Redesigning a Minibinder Against a DUF1311 Protein from Photobacterium

A small helical protein that must hold on to another helical protein faces a mixed surface. Greasy side chains sit beside charged ones and neutral polar ones, often within a turn or two of the same helix. A binder has to cover the greasy parts, find partners for the polar parts, and avoid setting like charges against each other. The target here is a DUF1311 domain-containing protein from Photobacterium, and the sequence shown may be one domain of it. The binder is a 65-residue minibinder. Every structure and every effect described below is a computer prediction, judged at the binding interface, and none of it has been measured.

Target sequence: MSKLLTNVTLATAFLVPVFFSYANAAEPAGNSIVVQSCVENQNLDEQGLIHCYQQAEMTAKDQVFNLSGQGEHYKTSINKRCQQLEVQLKSNTTLIKSEKAAKIAACYANGWSNARDEVLNEKY

Starting binder sequence: MSLKQKFRQLIDLAQTMPGSPKAVIVLNAAIDAYAKGKFTDELYEEYLKDLKKIEEEYKKEQAAQ

Co-folded model of the target and the binder:
């Protein structure tokens, strides 16, 4: 599996979503290896899933700050995107509070995991 | 290969196994070691061996789905 085959295509609208951006570290439904491992763990109830996301966020955030001088930039971008999701969810009438909490936690987990992956791809 | 190239190889291999908790554990260990200046040829060999074993298990699980 070649690094070169994935780099440019991750950065553009090559994926199924209308917009694909490798510069957007807060991509919500990102299937980073870490977030995907939470989703596929059938032994987690919803609170367990939220906890898994929060651990993924914390780990990836620490790694971004350790590997890059851009940690504050990523923090601002991720917070803005995930706070926008939070606002959108306040008006949602079909999801219960715990489902909303899980989606918000996933936003932060994906955001930091994607930021970590972007730092690794740019520097390593 | 340089240590940087070896590190990149581990990242790439782990990323072929989205959803594998075992691959996540090894990936996080490798990233932490590299970030702290503790990544060595010996750790590379250990992590590569671990990821290759995990890859075999992952492929079996994927084929069974």
């Amino acid at each position: 599996m070649s690094k070169l085959l994935t780099n440019v295509t991750l950065a553009t609208a090559f994926l199924v979503p209308v917009f694909f951006s490798y510069a957007n570290a807060a991509e919500p439904a990102g299937n980073s290896i870490v977030v995907q491992s939470c989703v596929e763990n059938q032994n987690l109830d919803e609170q367990g899933l939220i906890h898994c996301y929060q651990q993924a966020e914390m780990t990836a955030k620490d790694q971004v700050f350790n590997l890059s001088g851009q940690g504050e930039h990523y923090k601002t971008s991720i917070n803005k995107r995930c706070q926008q999701l939070e606002v959108q969810l306040k008006s949602n009438t079909t999801l219960i509070k715990s489902e909303k909490a899980a989606k918000i936690a996933a936003c932060y987990a994906n955001g930091w995991s994607n930021a970590r992956d972007e730092v690794l791809n740019e520097k390593y | 290969m340089s240590l940087k190239q070896k590190f990149r190889q581990l990242i790439d291999l782990a990323q072929t196994m989205p959803g594998s908790p075992k691959a996540v554990i090894v990936l996080n260990a490798a990233i932490d070691a590299y970030a702290k200046g503790k990544f060595t040829d010996e750790l590379y060999e250990e992590y590569l061996k671990d990821l290759k074993k995990i890859e075999e298990e992952y492929k079996k699980e994927q084929a069974a789905q």

On the target, the residues to keep in mind are Ile33, Val34 and Leu120, which are greasy; Gln63, which is neutral and polar; and Glu40, Arg116 and Asp117, which are charged. The starting binder has no settled predicted placement on this surface, so for now its contacts can't be read with any trust. It serves as the first baseline, and each mutant is compared with the best design so far.

We begin in the binder's first helix with the swap Thr16Leu, which trades a small side chain with a hydroxyl for a larger, greasy one. What Thr16 touches is unclear, because the baseline's pose is unsettled. Carrying Thr16Leu, the binder is probably no different from the baseline, which stays as it was. Leu16 has no trustworthy contacts either, so the model offers no structural reason.

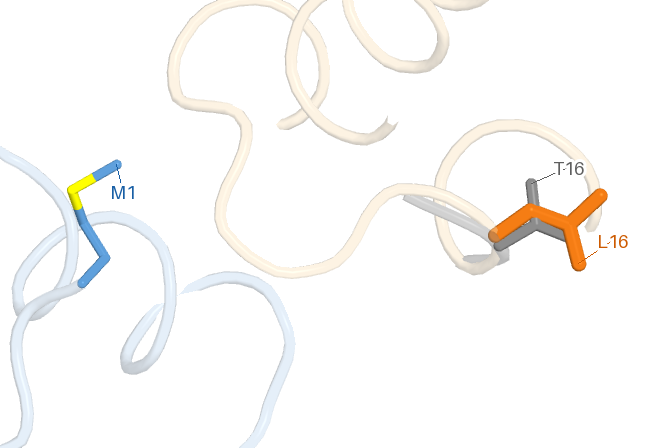
Close-up of Thr16Leu, with the old side chain in gray, the new one in orange and the target's Met1 in blue. Here and below, any dashes link polar atoms that lie close in one sampled model; only those that persist from model to model count as bonds in the text.

The next mutant has two swaps: Arg8Ile in the first helix, which replaces a long, positively charged side chain with a greasy one, and Val24Met in the second helix, which replaces a compact greasy side chain with a longer, flexible one. Neither old residue has a dependable contact. It would seem that Arg8Ile and Val24Met together leave predicted affinity for the target lower, and neither is kept. The new pose is no clearer, so the drop can't be pinned on either swap. Losing the charge at position 8 is one possible cause.

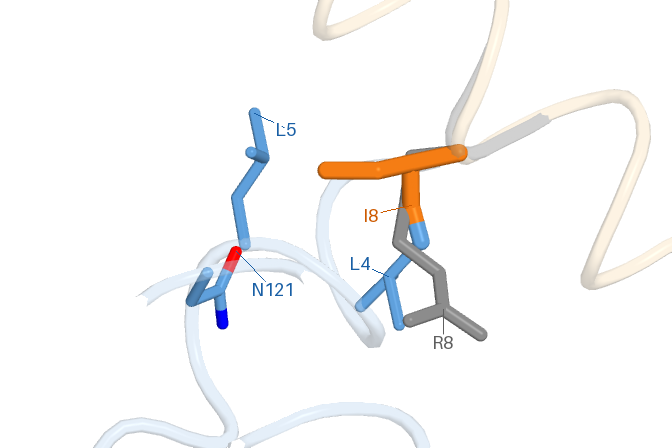
Arg8Ile, with the old binder laid onto the new pose and the target's Leu4, Leu5 and Asn121 drawn.

Let's talk about Lys4Tyr, near the start of the first helix. It exchanges a flexible, positively charged side chain for an aromatic ring with a hydroxyl, and the old lysine's contacts are again uncertain. The swap is predicted to hurt binding to the target, and the baseline keeps Lys4. Tyr4 makes no contact that can be relied on. The lost positive charge may matter, though the model doesn't show how.

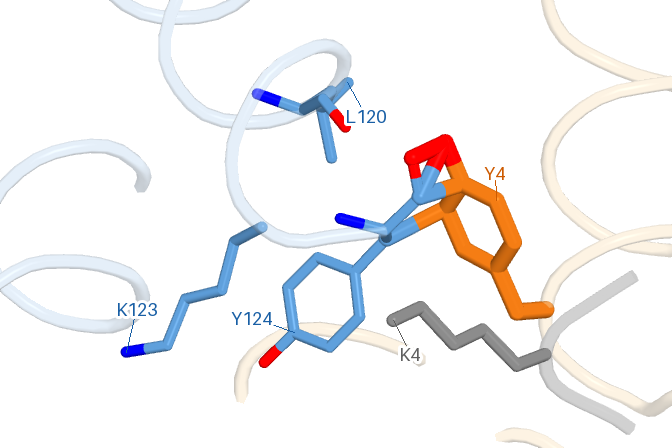
Close-up of Lys4Tyr, with the target's Leu120, Lys123 and Tyr124 drawn.

Phe7Tyr is a gentle-looking change in the same helix: the ring stays and gains a hydroxyl. Where Phe7 rests is not yet clear. The Phe7Tyr mutant is predicted to engage the target less strongly than the baseline does, so Phe7 stays. The contacts remain unresolved, but a hydroxyl tucked among greasy neighbors would be a plausible cost.

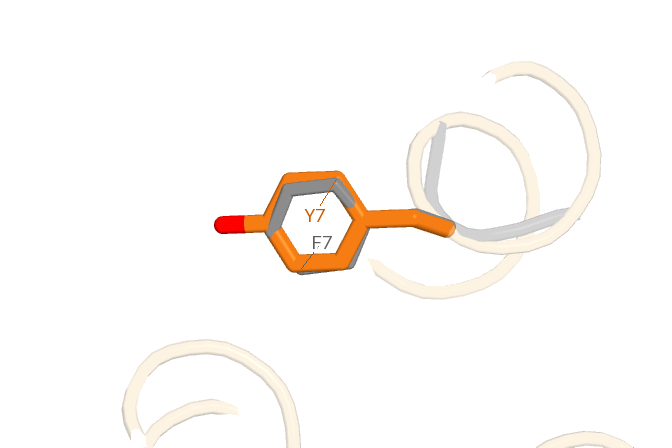
Phe7Tyr, with the old binder laid onto the new pose and no target residue close enough to be drawn.

Position 4 comes up again with Lys4Trp, which puts in a larger aromatic side chain, also uncharged. As before, the lysine it replaces has no reliable contact to report. The Lys4Trp mutant is predicted to bind the target worse, and it is set aside. Trp4 gains no dependable contact. Like Lys4Tyr, it gives up the positive charge for a ring, which is consistent with the charge being useful here.

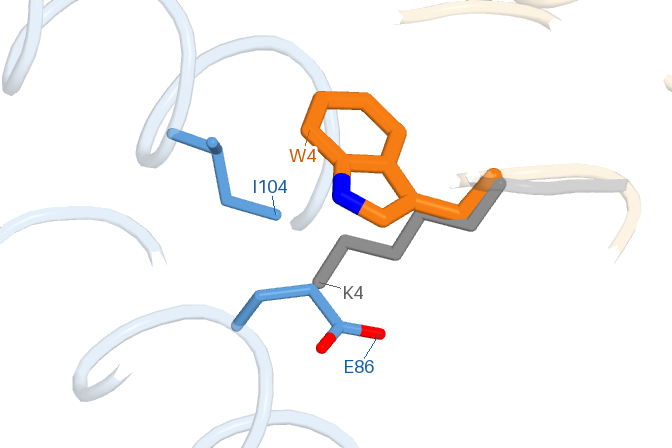
Lys4Trp, with the old binder laid onto the new pose and the target's Glu86 and Ile104 drawn.

Asp32Asn, in the second helix, changes very little in size but removes a negative charge. The contacts of Asp32 are as uncertain as the rest of the baseline's. Carrying Asp32Asn, the binder is probably stronger than the baseline, and this mutant becomes the new baseline. Asn32 now hydrogen-bonds to the target's Gln63. A neutral amide beside another neutral amide is a comfortable polar match, which may be why the swap helps.

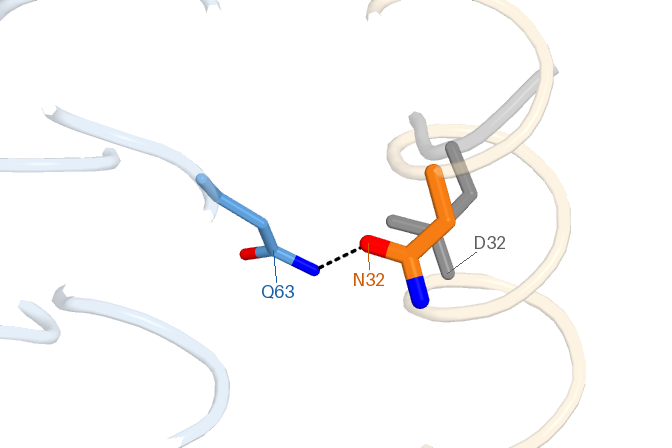
Close-up of Asp32Asn beside the target's Gln63.

With Asn32 in place, the next swap is Leu27Phe, also in the second helix. Leu27 only grazes the target's Ile33. It would seem that Leu27Phe leaves predicted affinity for the target much higher, and Phe27 joins Asn32 in the baseline. Phe27 rests firmly against Ile33, Val34 and Arg116 of the target. The binder's Gln15 also settles against Ile33, while its Ile31 gives up a contact with Arg116. The likely reason is that the larger aromatic ring covers more of the greasy surface than leucine can.

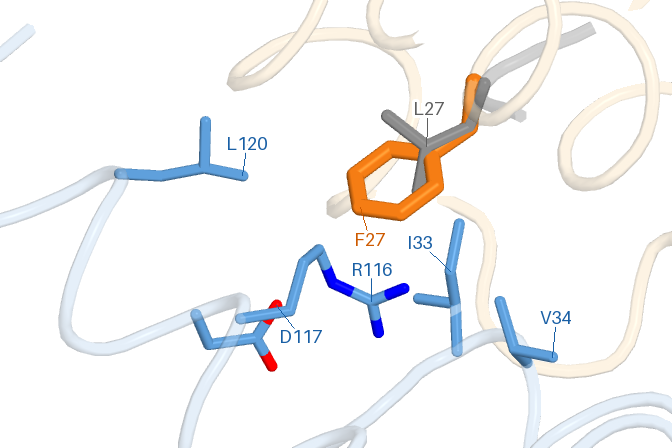
Close-up of Leu27Phe, with the target's Ile33, Val34, Arg116, Asp117 and Leu120 drawn.

Let's talk about Gly19Glu, in the loop between the first two helices. Gly19 has no side chain and sits lightly near the target's Ile33, Gln36, Ser37 and Glu40. Adding a long, negatively charged side chain there is predicted to hurt binding badly, and Gly19 is retained. Glu19 ends up close to the target's Glu40, and the binder's Gln15 loses its hold on Ile33. Two negative charges repel each other, which probably accounts for at least part of the loss.

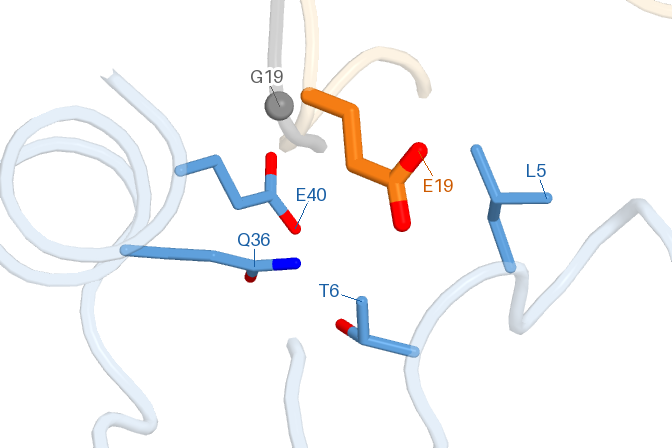
Gly19Glu, with the old binder laid onto the new pose and the target's Leu5, Thr6, Gln36 and Glu40 drawn.

Another double mutant combines Ala14Pro in the first helix with Phe27Asn in the second. Ala14 lightly touches the target's Ile33, and Phe27 lies against Ile33, Val34 and Arg116. The mutant with both swaps is predicted to engage the target far less strongly than the baseline, which is unchanged. Neither new residue has a trustworthy placement. Proline tends to disrupt a helix and asparagine is a poor partner for greasy residues, so either swap could be responsible, and this mutant can't separate them.

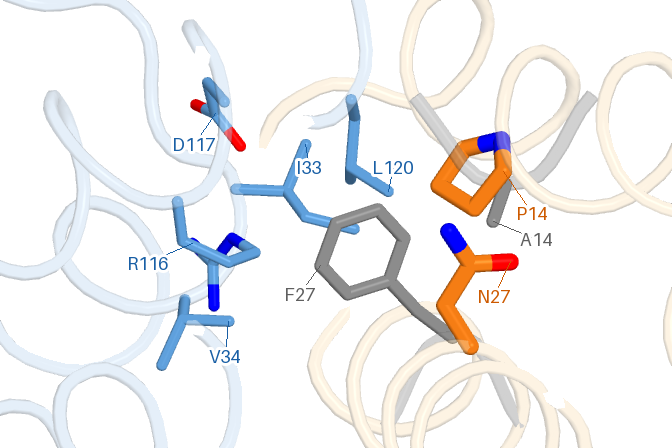
Phe27Asn and Ala14Pro, with the mutant laid onto the earlier pose and the target's Ile33, Val34, Arg116, Asp117 and Leu120 drawn.

Next come Asn28Asp in the second helix and Glu46Lys in the third. Asn28 hydrogen-bonds to the target's Gln63, while Glu46 has no lasting contact with the target. The mutant with both swaps is predicted to bind the target about as well as the baseline, so neither is carried forward. Asp28 keeps the hydrogen bond to Gln63 and also rests against Thr59, and Lys46 stays out of contact. Preserving that hydrogen bond may be why so little changes.

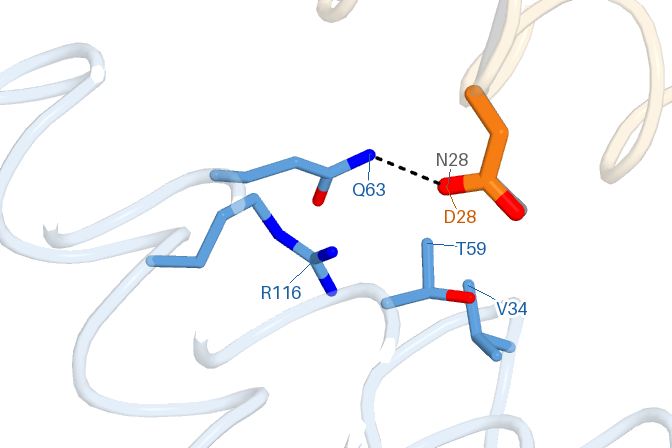
Close-up of Asn28Asp, with the target's Val34, Thr59, Gln63 and Arg116 drawn.

Thr16Ser and Ala30Val are made together, one in the first helix and one in the second. Neither Thr16 nor Ala30 has a steady contact with the target. Carrying Thr16Ser and Ala30Val, the binder is probably stronger than the baseline, and both swaps are carried forward. Yet Ser16 and Val30 don't reach the target either, and Gln15 loses its contact with Ile33. The contacts therefore don't explain the gain, and it can't be assigned to one swap or the other.

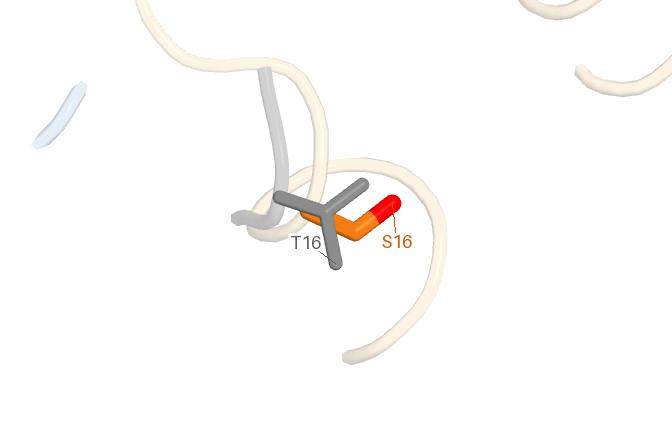
Close-up of Thr16Ser, with no target residue close enough to be drawn.

Pro18Ala is a single swap in the loop, just before Gly19. Pro18 lightly touches the target's Ile33 and Gln36. It would seem that Pro18Ala leaves predicted affinity for the target much lower, and the baseline keeps its proline. Ala18 still brushes Ile33 but no longer reaches Gln36. That is a small change in contact for a large effect. Proline is stiffer than alanine, so a loosened loop may be part of the cause.

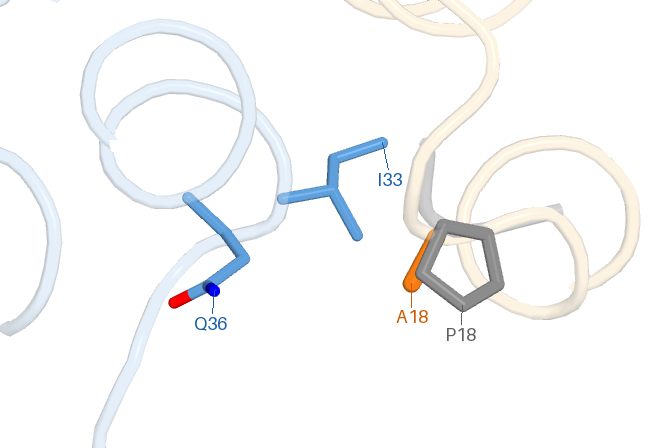
Close-up of Pro18Ala, with the target's Ile33 and Gln36 drawn.

Let's talk about Lys4Asp and Arg8Ile, made together in the first helix. In the current baseline, both old residues have clear roles. Lys4 hydrogen-bonds to the backbone of the target's Lys123, Arg8 does the same with the backbone of Leu120, and both lie against Tyr124. The pair is predicted to hurt binding severely, and neither is kept. Asp4 and Ile8 have no dependable contacts. Aspartate reverses the charge and isoleucine has no side-chain hydrogen bond to offer, so both anchors are probably lost, though their separate costs are unknown.

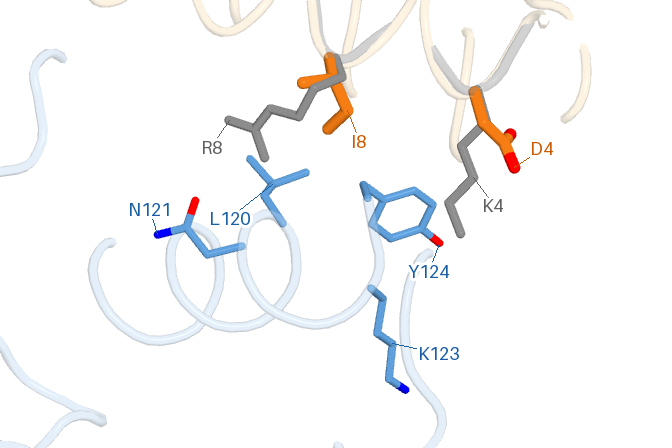
Arg8Ile and Lys4Asp, with the mutant laid onto the earlier pose and the target's Leu120, Asn121, Lys123 and Tyr124 drawn.

Phe27Trp returns to the second helix and enlarges the aromatic side chain there. Phe27 lies against the target's Ile33, Val34 and Arg116. The Phe27Trp mutant is predicted to engage the target far less strongly than the baseline does, and Phe27 stays. Surprisingly, Trp27 touches the same three residues, and the binder's Ile11 even gains contact with Leu120. The list of contacts doesn't explain the loss; tryptophan's extra bulk may simply fit poorly.

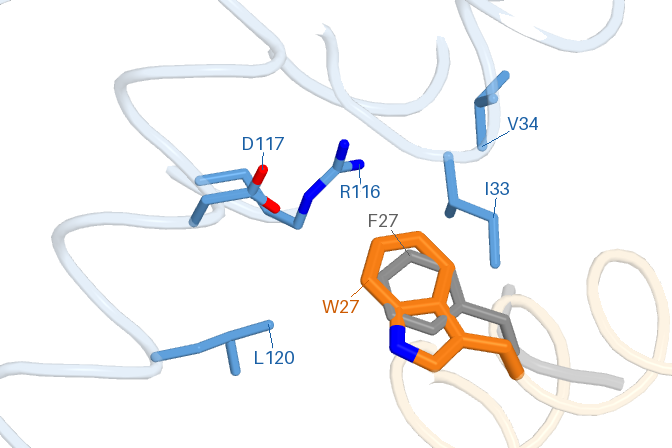
Close-up of Phe27Trp, with the target's Ile33, Val34, Arg116, Asp117 and Leu120 drawn.

The following mutant joins Gly19Ser in the loop with Phe27Leu in the second helix. Gly19 lightly touches the target's Gln36 and Glu40, and Phe27 has the same three partners as before. The mutant with both swaps is predicted to bind the target much worse, so both are dropped. Ser19 and Leu27 make no steady contact, although the binder's Ile31 now rests against Arg116. Loss of the aromatic ring's contacts is a likely contributor, but serine's share can't be read from this pair.

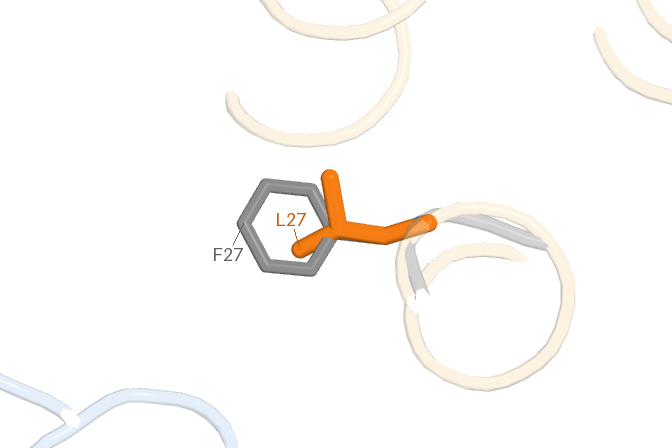
Phe27Leu, with the old binder laid onto the new pose and no target residue close enough to be drawn.

Phe27Leu on its own separates one half of that pair. The phenylalanine it removes again lies against Ile33, Val34 and Arg116 of the target. Carrying Phe27Leu, the binder is probably much weaker than the baseline, which keeps Phe27. Leu27 only skims Ile33 and Arg116. Elsewhere, the binder's Gln15 hydrogen-bonds to Asp117, Asn28 rests against Thr59 and Ile31 against Arg116. These gains evidently don't make up for the smaller side chain's weaker cover.

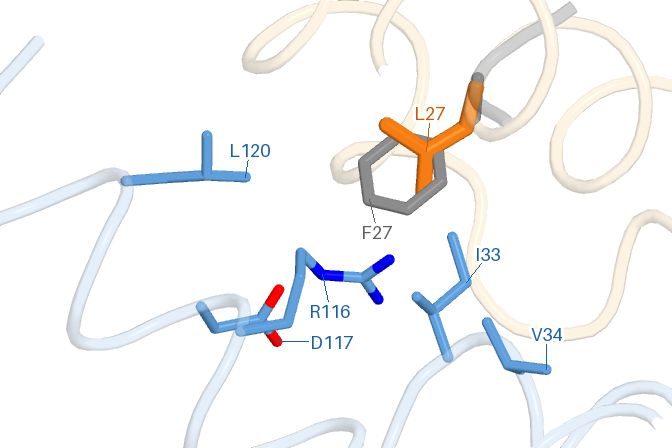
Close-up of Phe27Leu, with the target's Ile33, Val34, Arg116, Asp117 and Leu120 drawn.

Ile31Leu and Asn32Gly are neighboring swaps in the second helix. Ile31 rests against the target's Gln63, and Asn32 hydrogen-bonds to that same residue. It would seem that Ile31Leu and Asn32Gly together leave predicted affinity for the target much lower, and neither is adopted. Leu31 still covers Gln63 and adds Leu120, and Gln15 hydrogen-bonds to Asp117, but Gly32 has no steady contact. Glycine has no side chain to replace the lost hydrogen bond, which is a likely part of the problem, though the two swaps aren't tested apart.

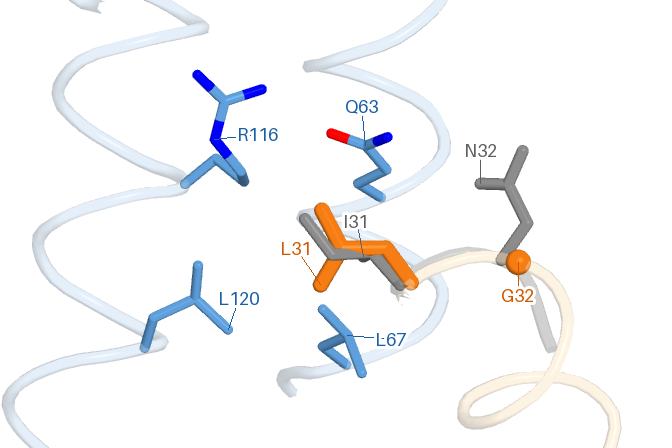
Close-up of Ile31Leu and Asn32Gly, with the target's Gln63, Leu67, Arg116 and Leu120 drawn.

The overall best design is therefore the baseline carrying Asp32Asn, Leu27Phe, Thr16Ser and Ala30Val. It is predicted to bind far better than the starting binder, and its modelled interface is now confident.

Final binder sequence: MSLKQKFRQLIDLAQSMPGSPKAVIVFNAVINAYAKGKFTDELYEEYLKDLKKIEEEYKKEQAAQ

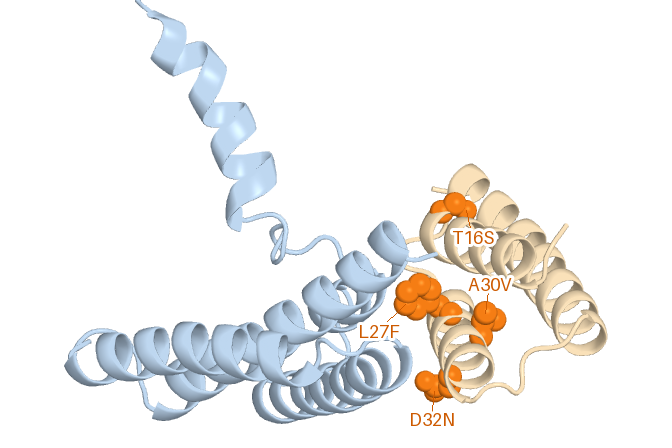
The whole final complex, with the target in pale blue, the binder in pale orange and the side chains that differ from the start as orange spheres.

What does this target want from a binder? The predictions favor a second helix with phenylalanine at position 27, against the target's Ile33, Val34 and Arg116. Leucine alone and tryptophan alone are both predicted to be much worse there, so neither a smaller greasy side chain nor a larger aromatic one is a safe substitute. Nearby, position 32 favors a neutral polar side chain that can hydrogen-bond to Gln63. Asparagine is predicted to beat aspartate, while glycine fares badly, though only alongside another swap. Position 28 also hydrogen-bonds to Gln63 and seems to tolerate either asparagine or aspartate.

In the first helix, the predictions favor keeping Lys4 and Arg8, which reach backbone on the target and lie against Tyr124. Aromatic replacements at position 4 look worse, while the evidence on Arg8 comes only from paired swaps. Phe7, which rests against Leu120 and Tyr124, is better left without a hydroxyl. In the loop, it looks wise to keep Pro18 and to avoid a negative charge at position 19, close to Glu40. Finally, Ser16 and Val30 are worth keeping as a pair, with the reminder that a predicted gain can come from residues that never touch the target.